# A helical minibinder against a DUF7793 domain

How does a small helical protein recognize a surface that mixes exposed hydrocarbon, polar backbone and positive charge? The site considered here, on a DUF7793 domain-containing protein from Aureispira, has all three, and each makes different demands on a partner's side chains.

Target sequence: MKKYKTKALTIILRSDNILEAFNNKDWNEPETLEIAKENAFMLKKVIDGQSVGLLVEIPHKYVTKEILTYYQNFEMGAVARAMFLNSFAAKVVGNLYFKLSKGKLNEVGRAVPTKLFTKKAEAVEWLLEQIEKSRK

Starting binder, 84 residues: GKKSKGDPEEIRAEKARLLREFKAKLDELISKSPDSGDEDYDEKVAAVKYPYRSIKMFVEDTDDLELIEEAIEDAYENVAEALQ

This is the structural model for those sequences.
């Protein structure tokens, strides 16, 4: 397990190649494009071309379409993305993100498998399946 | 029928109507929801306040009325479930 931080995120690379990204509890400032780039570059650096499944906590507050589009378009190298919705407000945000990203290819022409979860254990199980598929 | 469909003023008016309708539906859900404590109130406020703000910002960011209507319907279902 290795731990990394940005201003907005705590990032944990597990031994099973699941990369967890959780919102820092004490950081309450609006997410700007600069913050989004910092987060995305750190995630890409940690993934480092490995077969990594991304588990990302969705915030309960809406981020702008510009920022959601940036994350959808930026190629971090994750084999799949599980969006963890740990509140009813986060479900609304996650659904908006899913609607904006559905069917779209990112900057390198990939449609990264993306799925919404309300239970972490189910997200982990799905990501492990995606990682296994990517190794064949 | 609308001859100049896609008219920015007509889109703006429809957005405002959809937001007003959504707000009214949320207010109705709150008024009908049983409430017996401060913790229930805070959870209820969070279940409504943040989804409304998220939809409002989404509506400001897109002109796709069909997508907006779908997003409102989904958000309403989530809020209704949270207030059960």
């Amino acid at each position: 397990m290795k731990k990394y931080k940005t201003k907005a995120l705590t990032i944990i690379l597990r031994s099973d190649n699941i990369l967890e990204a959780f919102n820092n509890k004490d950081w309450n400032e609006p997410e700007t494009l600069e913050i989004a780039k910092e987060n995305a570059f750190m995630l890409k650096k940690v993934i480092d071309g490995q077969s990594v499944g991304l588990l990302v906590e969705i915030p309960h507050k809406y981020v702008t379409k510009e920022i959601l589009t940036y994350y959808q378009n930026f190629e971090m190298g994750a084999v799949a993305r599980a969006m963890f919705l740990n509140s009813f407000a986060a479900k609304v945000v996650g659904n908006l993100y899913f609607k904006l990203s559905k069917g779209k290819l990112n900057e390198v022409g990939r449609a990264v498998p993306t799925k919404l979860f309300t239970k972490k254990a189910e997200a982990v199980e799905w990501l492990l399946e995606q990682i296994e598929k990517s190794r064949k | 029928g609308k001859k100049s469909k896609g008219d920015p003023e007509e889109i703006r008016a429809e957005k405002a109507r959809l937001l007003r309708e959504f707000k009214a539906k949320l207010d109705e859900l709150i008024s009908k929801s049983p409430d017996s404590g401060d913790e229930d109130y805070d959870e209820k406020v969070a279940a409504v306040k943040y989804p409304y703000r998220s939809i409002k910002m989404f509506v400001e960011d897109t002109d796709d009325l069909e997508l907006i209507e779908e997003a409102i319907e989904d958000a309403y279902e989530n809020v209704a479930e949270a207030l059960q």

On the target, a helical stretch displays nonpolar Phe88, Ala89, Val92, Val93, Leu96 and Leu100 alongside charged Lys99. A neighbouring loop carries His60 and Tyr62 and leads into Lys65. The binder meets this surface with its second and third helices.

All structures and effects described here come from computation, not experiment. Each trial edits the current lead, initially the starting binder, and is compared with it.

## Trial 1: A82L

A82L is predicted to impair binding. The binder's Ala82, on helix 3, rests against target Phe88, but with leucine there the complex has no reliable modelled arrangement. Leucine ordinarily suits an aromatic neighbour, so the contacts offer no explanation. The starting binder remains the current lead.

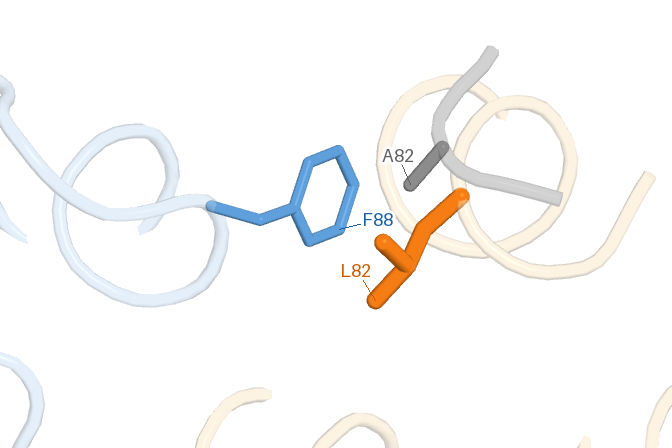
A82L beside target Phe88, with the old side chain in gray, the new one in orange and the target in blue. Dashes in these pictures mark polar contacts in a single prediction; the discussion ignores those that don't recur across predictions.

## Trial 2: P51A + A82Y

P51A + A82Y comes out ahead in the prediction. On binder helix 2, Pro51 lies against target Ala89 and Val92, whereas alanine only grazes Phe88. The new Tyr82 keeps the contact with target Phe88, and binder Tyr50 gains target Val92 and Val93, although some contacts with target Tyr62, Lys65 and Lys99 lapse.

Removing proline may relax the helix, and tyrosine offers a broad aromatic face, but neither edit can be credited alone. Both enter the current lead.

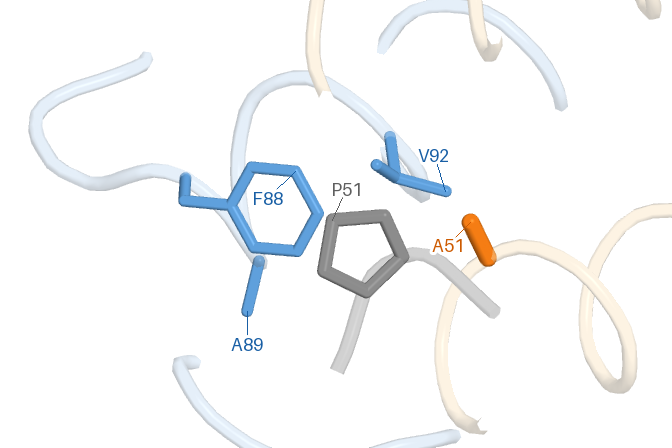
P51A with target Phe88, Ala89 and Val92.

## Trial 3: D74K + V79A

With D74K + V79A, predicted affinity decreases. On helix 3, binder Asp74 forms a salt bridge with target Lys99, while its replacement finds no stable partner. Binder Ala79 still touches target Phe88, as valine does, and nearby nonpolar contacts reshuffle. Exchanging attraction for like charges is a plausible cause, though the smaller residue at 79 may contribute. Neither edit is kept.

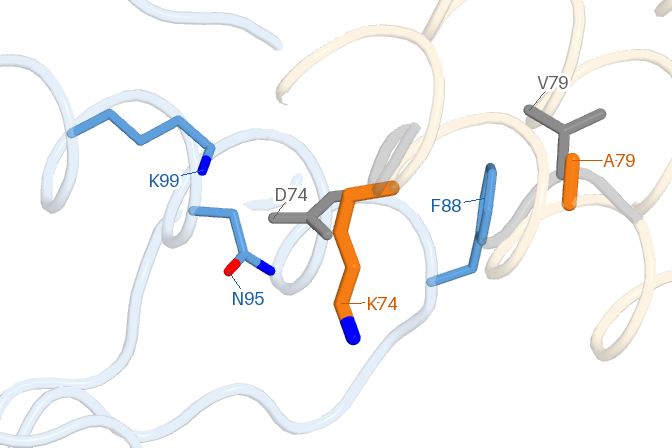
D74K + V79A with target Phe88, Asn95 and Lys99.

## Trial 4: A51M + E70Y

A51M + E70Y leaves predicted binding about the same. Binder Met51 reaches target Phe88 and Val92, and Tyr70, on helix 3, lies against target Lys99, which the glutamate scarcely touches in this lead. However, binder Tyr50 loses target Ala89 and Val92, and binder Ala47 loses Phe88. Gains and losses may cancel, and the current lead stands.

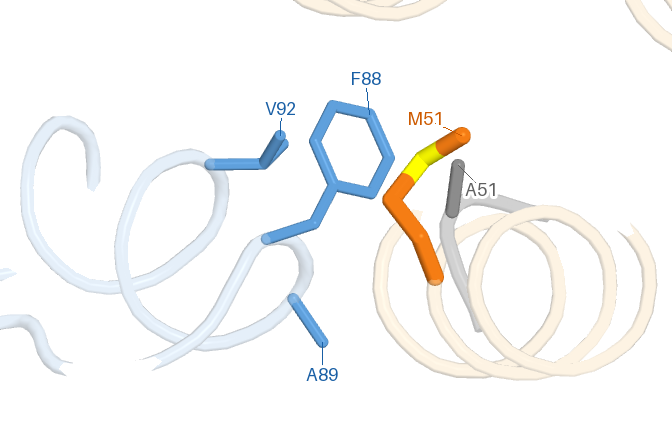
A51M with target Phe88, Ala89 and Val92, the old binder superimposed on the new pose.

## Trial 5: L67R

L67R is predicted to bind far more weakly. Binder Leu67, on helix 3, lies against target Lys99, and the arginine variant cannot be placed on the target with confidence. Lysine has a hydrocarbon stem that leucine can cover without meeting any electrostatic resistance. Arginine brings a second positive charge, which probably disrupts this arrangement. Leucine stays.

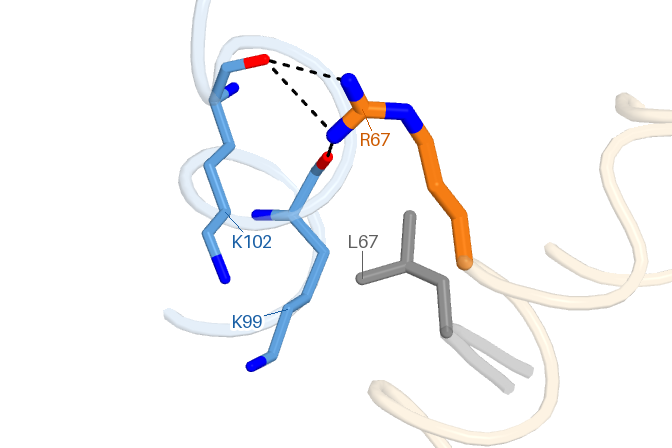
L67R near target Lys99 and Lys102.

## Trial 6: Y50L + L67M

Predicted affinity is essentially unchanged by Y50L + L67M. On helix 2, binder Tyr50 spans target Tyr62, Ala89, Val92 and Val93, while leucine merely brushes His60. Binder Ala51 and Ile55 pick up target Val92, perhaps compensating. Met67 preserves the contact with target Lys99, consistent with a preference for an uncharged, nonpolar neighbour. The pair is not adopted.

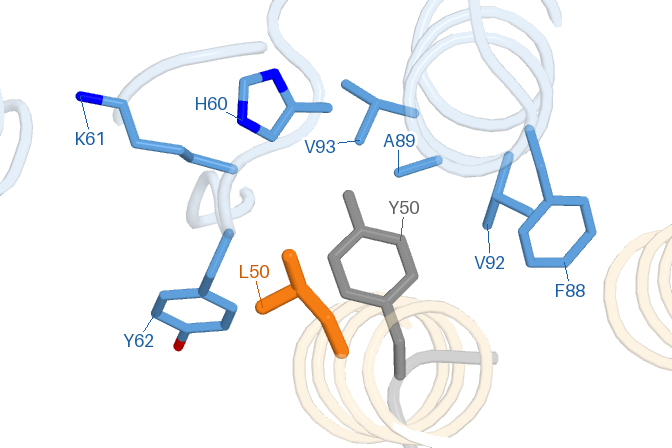
Y50L with target His60, Tyr62, Ala89, Val92 and Val93.

## Trial 7: Y50Q

Y50Q is predicted to improve binding. Glutamine gives up the tyrosine's contacts with target Tyr62, Val92 and Val93, and sits against His60 and Ala89. Binder Ala51 now meets target Val92, and binder Ile55 meets both Val92 and Leu96.

Removing the ring may let helix 2 settle onto the nonpolar patch. Leucine allows similar settling in trial 6 without a net gain, so glutamine's polar tip may also suit the edge by target His60. Gln50 joins the current lead.

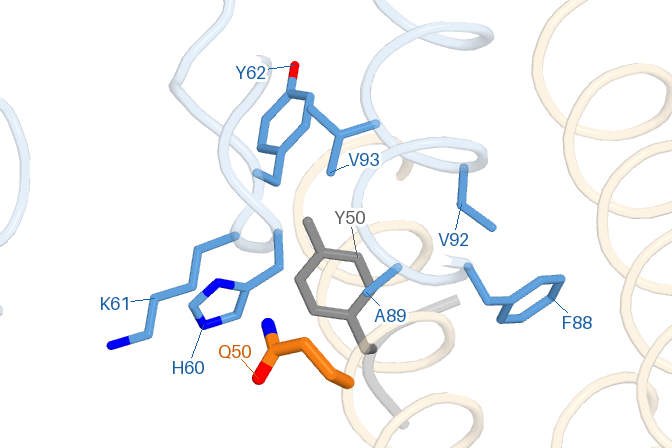
Y50Q with target His60, Tyr62, Ala89, Val92 and Val93.

## Trial 8: F58Y + D61Y

F58Y + D61Y falls far behind in the prediction, and no dependable pose emerges. Both positions lie on helix 2. Binder Phe58 nestles among target Tyr62, Leu96 and Leu100, while binder Asp61 hydrogen-bonds to Tyr62 and the backbone of Lys65. One edit adds a hydroxyl in largely nonpolar surroundings, and the other replaces a compact acceptor with a bulky ring. Either could be responsible, and both are discarded.

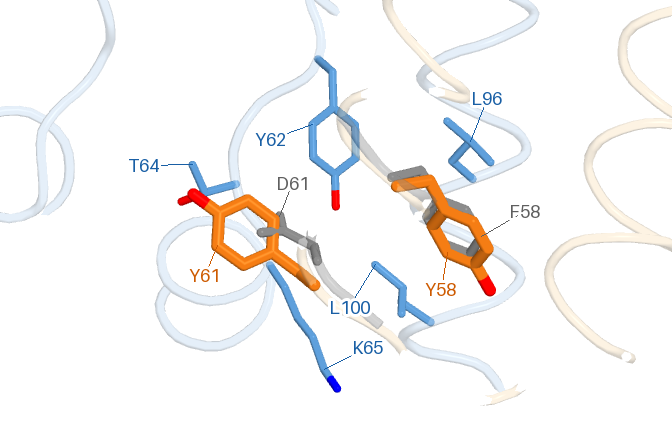
F58Y + D61Y with target Tyr62, Thr64, Lys65, Leu96 and Leu100, the variant superimposed on the earlier pose.

## Trial 9: D74K

D74K alone is predicted to weaken binding. Binder Asp74 both rests against target Lys99 and pairs with its charge, whereas lysine makes no lasting contact. The charge reversal is therefore unfavorable without help from V79A, most likely because it trades a salt bridge for repulsion. Aspartate is retained.

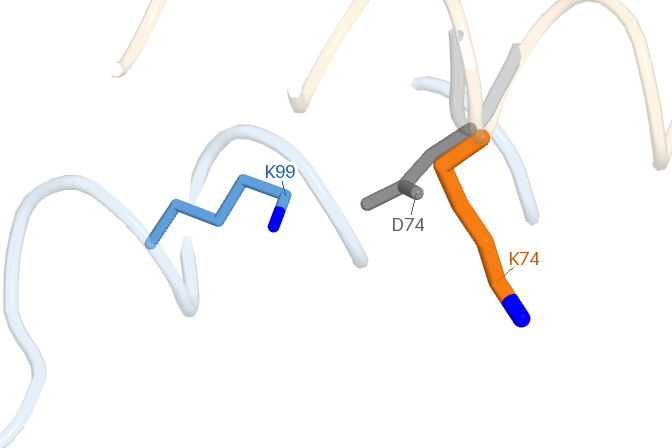
D74K beside target Lys99.

## Trial 10: I55L + A71S

I55L + A71S lowers predicted affinity. Binder Ile55, on helix 2, bridges target Val92 and Leu96, but leucine reaches only Leu96. On helix 3, Ser71 touches target Lys99 as alanine does. Moving the branch point at 55 may spoil the fit, although serine's polarity and weaker helix preference could also matter. The current lead is unchanged.

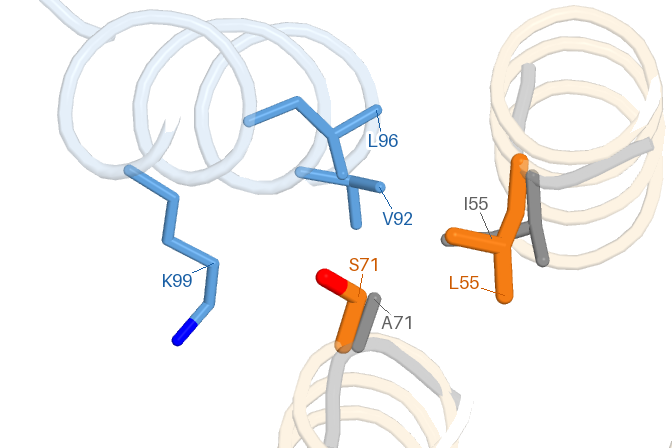
I55L + A71S with target Val92, Leu96 and Lys99.

## Trial 11: A47V + Y82L

A47V + Y82L comes out about level in the prediction. On helix 2, binder Val47 makes fuller contact with target Phe88 than alanine does, and Leu82 touches that ring as tyrosine does. Binder Gln50 also gains a hydrogen bond to the backbone of target His60. Leucine at 82 is thus tolerated here, suggesting that the result of trial 1 depends on its context. Neither edit is carried forward.

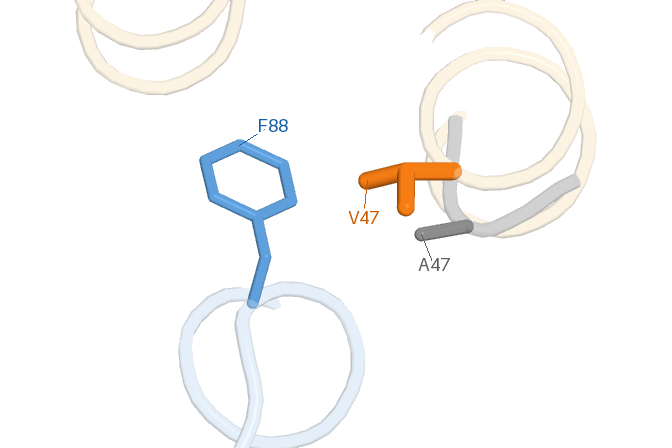
A47V beside target Phe88.

## Trial 12: M57F

M57F makes little difference to predicted binding. Methionine and phenylalanine at this helix 2 position both lie against target Tyr62, and the other contacts hold steady. Pairing two aromatic rings evidently brings no automatic advantage, so the current lead keeps Met57.

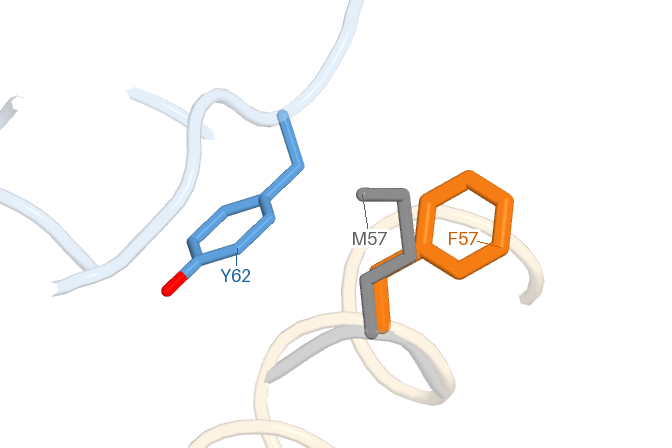
M57F beside target Tyr62.

## Trial 13: M57A + E70D

The M57A + E70D variant is predicted to bind more tightly. Binder Ala57 still touches target Tyr62, and Asp70 preserves the salt bridge that Glu70 makes to target Lys99 in this lead. Binder Asp61 gains contacts with target Tyr62 and Thr64.

The shorter side chains may permit a closer approach, or lose less freedom on binding. Their separate contributions are unknown, and both pass into the current lead.

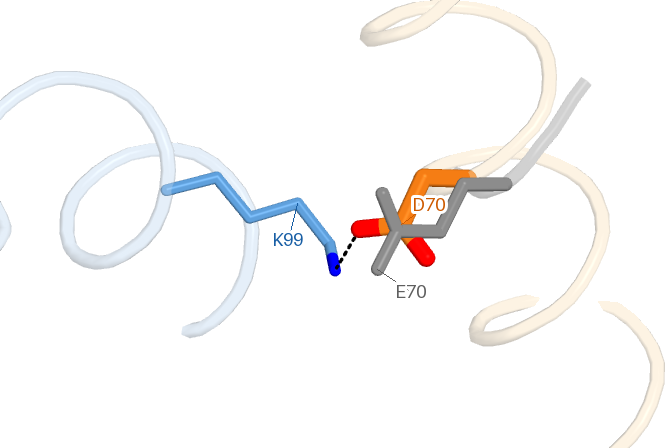
E70D beside target Lys99.

## Trial 14: A71R + D74S

A71R + D74S is predicted to impair binding severely. Binder Ala71 and Asp74 both adjoin target Lys99, and their replacement leaves the binder without a credible pose. The pair removes a salt bridge while adding bulk and positive charge beside the lysine. This fits the earlier charge effects, though it singles out neither edit. Both are dropped.

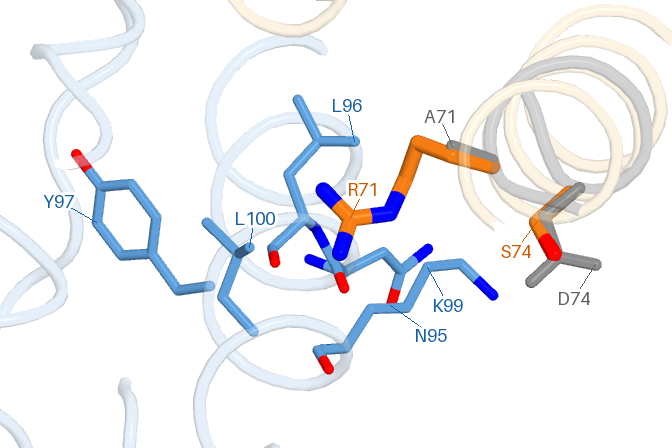
A71R + D74S with target Asn95, Leu96, Lys99 and Leu100, the variant superimposed on the earlier pose.

## Trial 15: S54F

S54F comes out behind in the prediction. Binder Ser54, on helix 2, hydrogen-bonds to the backbone of target Tyr62. Phenylalanine instead touches target His60, Lys61, Tyr62, Ala89 and Val93. Meanwhile, binder Ile55 loses target Leu96, Phe58 loses Leu100, and Asp61 loses its packing against Lys65. The ring seems to act as a wedge, making its own contacts at its neighbours' expense. Serine remains.

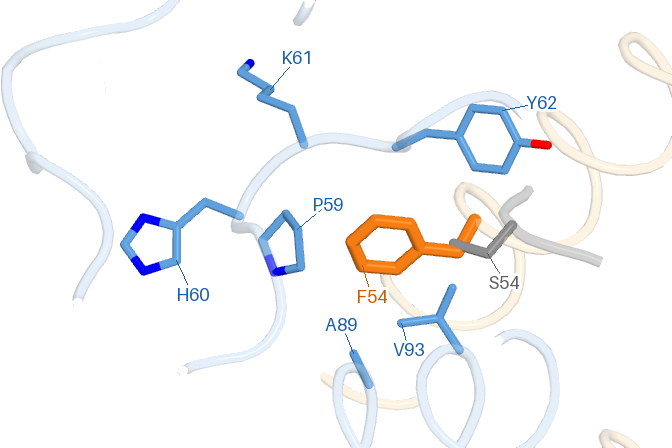
S54F with target His60, Lys61, Tyr62, Ala89 and Val93.

## Trial 16: D61L + D70V

Predicted affinity decreases sharply with D61L + D70V. Binder Leu61 cannot reproduce aspartate's hydrogen bonds to target Tyr62 and Lys65, and touches Val63 instead. Binder Val70 forfeits the salt bridge to target Lys99 and only skims Leu96. The binder shifts, pulling its Ala51 and Ile55 off target Val92. The two carboxylates may together help fix its position, and both are retained.

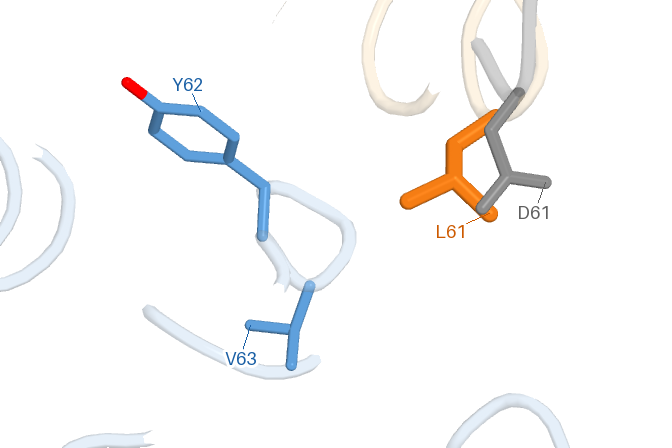
D61L with target Tyr62 and Val63, the old binder superimposed on the new pose.

## Trial 17: I55M

I55M is predicted to bind more weakly. Like leucine in trial 10, methionine keeps target Leu96 but loses Val92. Binder Ser54 also loses its hydrogen bond, and binder Asp61 parts from target Thr64. Since all three residues tried at 55 are nonpolar, shape is the likely distinction, with isoleucine branching close to the backbone. The current lead keeps Ile55.

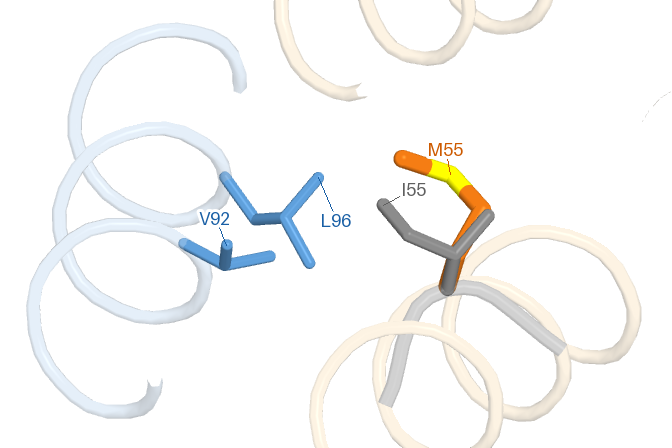
I55M with target Val92 and Leu96.

## Trial 18: S54A + T62V

S54A + T62V has no clear effect on predicted affinity. Binder Ala54 gives up the hydrogen bond and lightly touches target Tyr62, Val93 and Leu96. In a binder loop, Val62 sits more firmly against target Lys65 than threonine does. That may offset a loss, or small size at 54 may matter more than the hydroxyl. The edits are not kept.

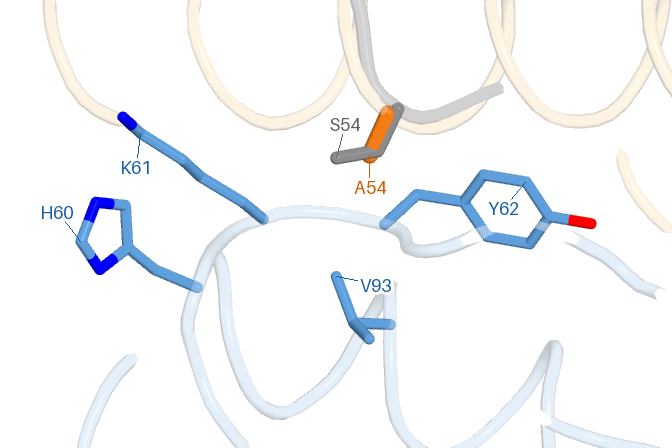
S54A with target His60, Lys61, Tyr62 and Val93.

## Trial 19: A51L + A57L

A51L + A57L comes out far behind in the prediction. Binder Leu51 extends alanine's contact with target Val92 to Phe88 and Ala89, while Leu57 still meets target Tyr62. Among other rearrangements, binder Ile55 loses target Val92 and Ala71 loses Lys99. The leucines may hold the helices off the surface, but size alone is an incomplete explanation, since Met51 and Phe57 are tolerated earlier. Both alanines stay.

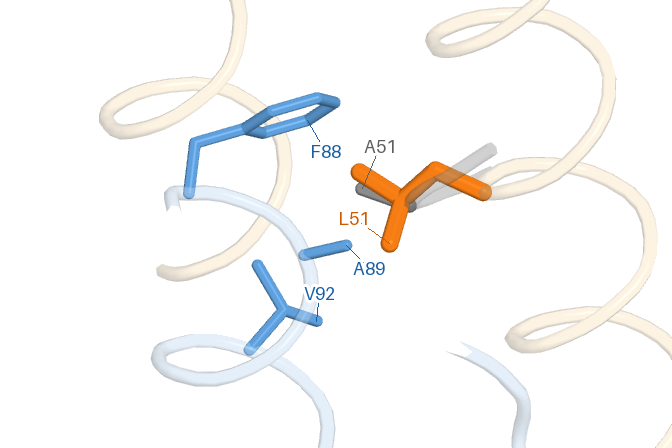
A51L with target Phe88, Ala89 and Val92.

## The resulting design

The best design is the lead from trial 13, carrying Y50Q + P51A + M57A + E70D + A82Y. It is predicted to bind far more tightly than the starting binder, and its interface is modelled with confidence.

Final sequence: GKKSKGDPEEIRAEKARLLREFKAKLDELISKSPDSGDEDYDEKVAAVKQAYRSIKAFVEDTDDLELIEDAIEDAYENVAEYLQ

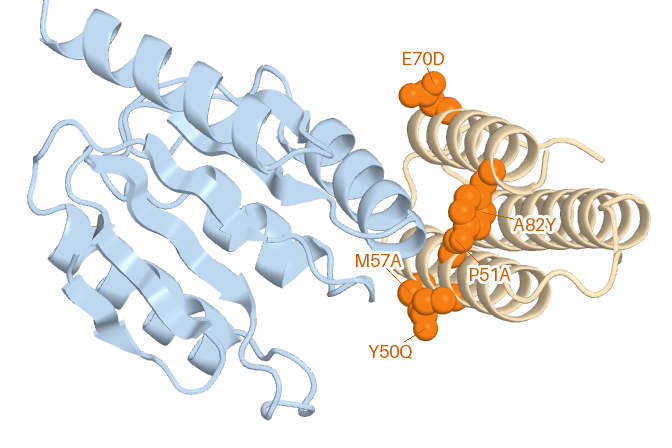
The whole final complex, with the target in pale blue, the binder in pale orange and the side chains that differ from the start as orange spheres.

## What this target wants from a binder

The predictions favor a closely fitted nonpolar centre. Binder Ile55 spans target Val92 and Leu96, and binder Phe58 joins target Tyr62, Leu96 and Leu100. Around them, the favored binder has small residues at 51, 54 and 57, and glutamine at 50 beside target His60. Its Asn78, Val79 and Tyr82 cover target Phe88, where the choice at 82 appears to depend on context.

On the polar flanks, the predictions favor carboxylates. Binder Asp61 hydrogen-bonds to target Tyr62 and the Lys65 backbone. Binder Asp70 and Asp74 pair with target Lys99, while uncharged Leu67 and Ala71 lie alongside it.

They disfavor positive charge near target Lys99 and, on the binder, a large ring at 54, leucine or methionine at 55, leucines together at 51 and 57, and the paired edits that remove Asp61. A side chain that touches more of the target appears useful only if its neighbours can keep their own fit.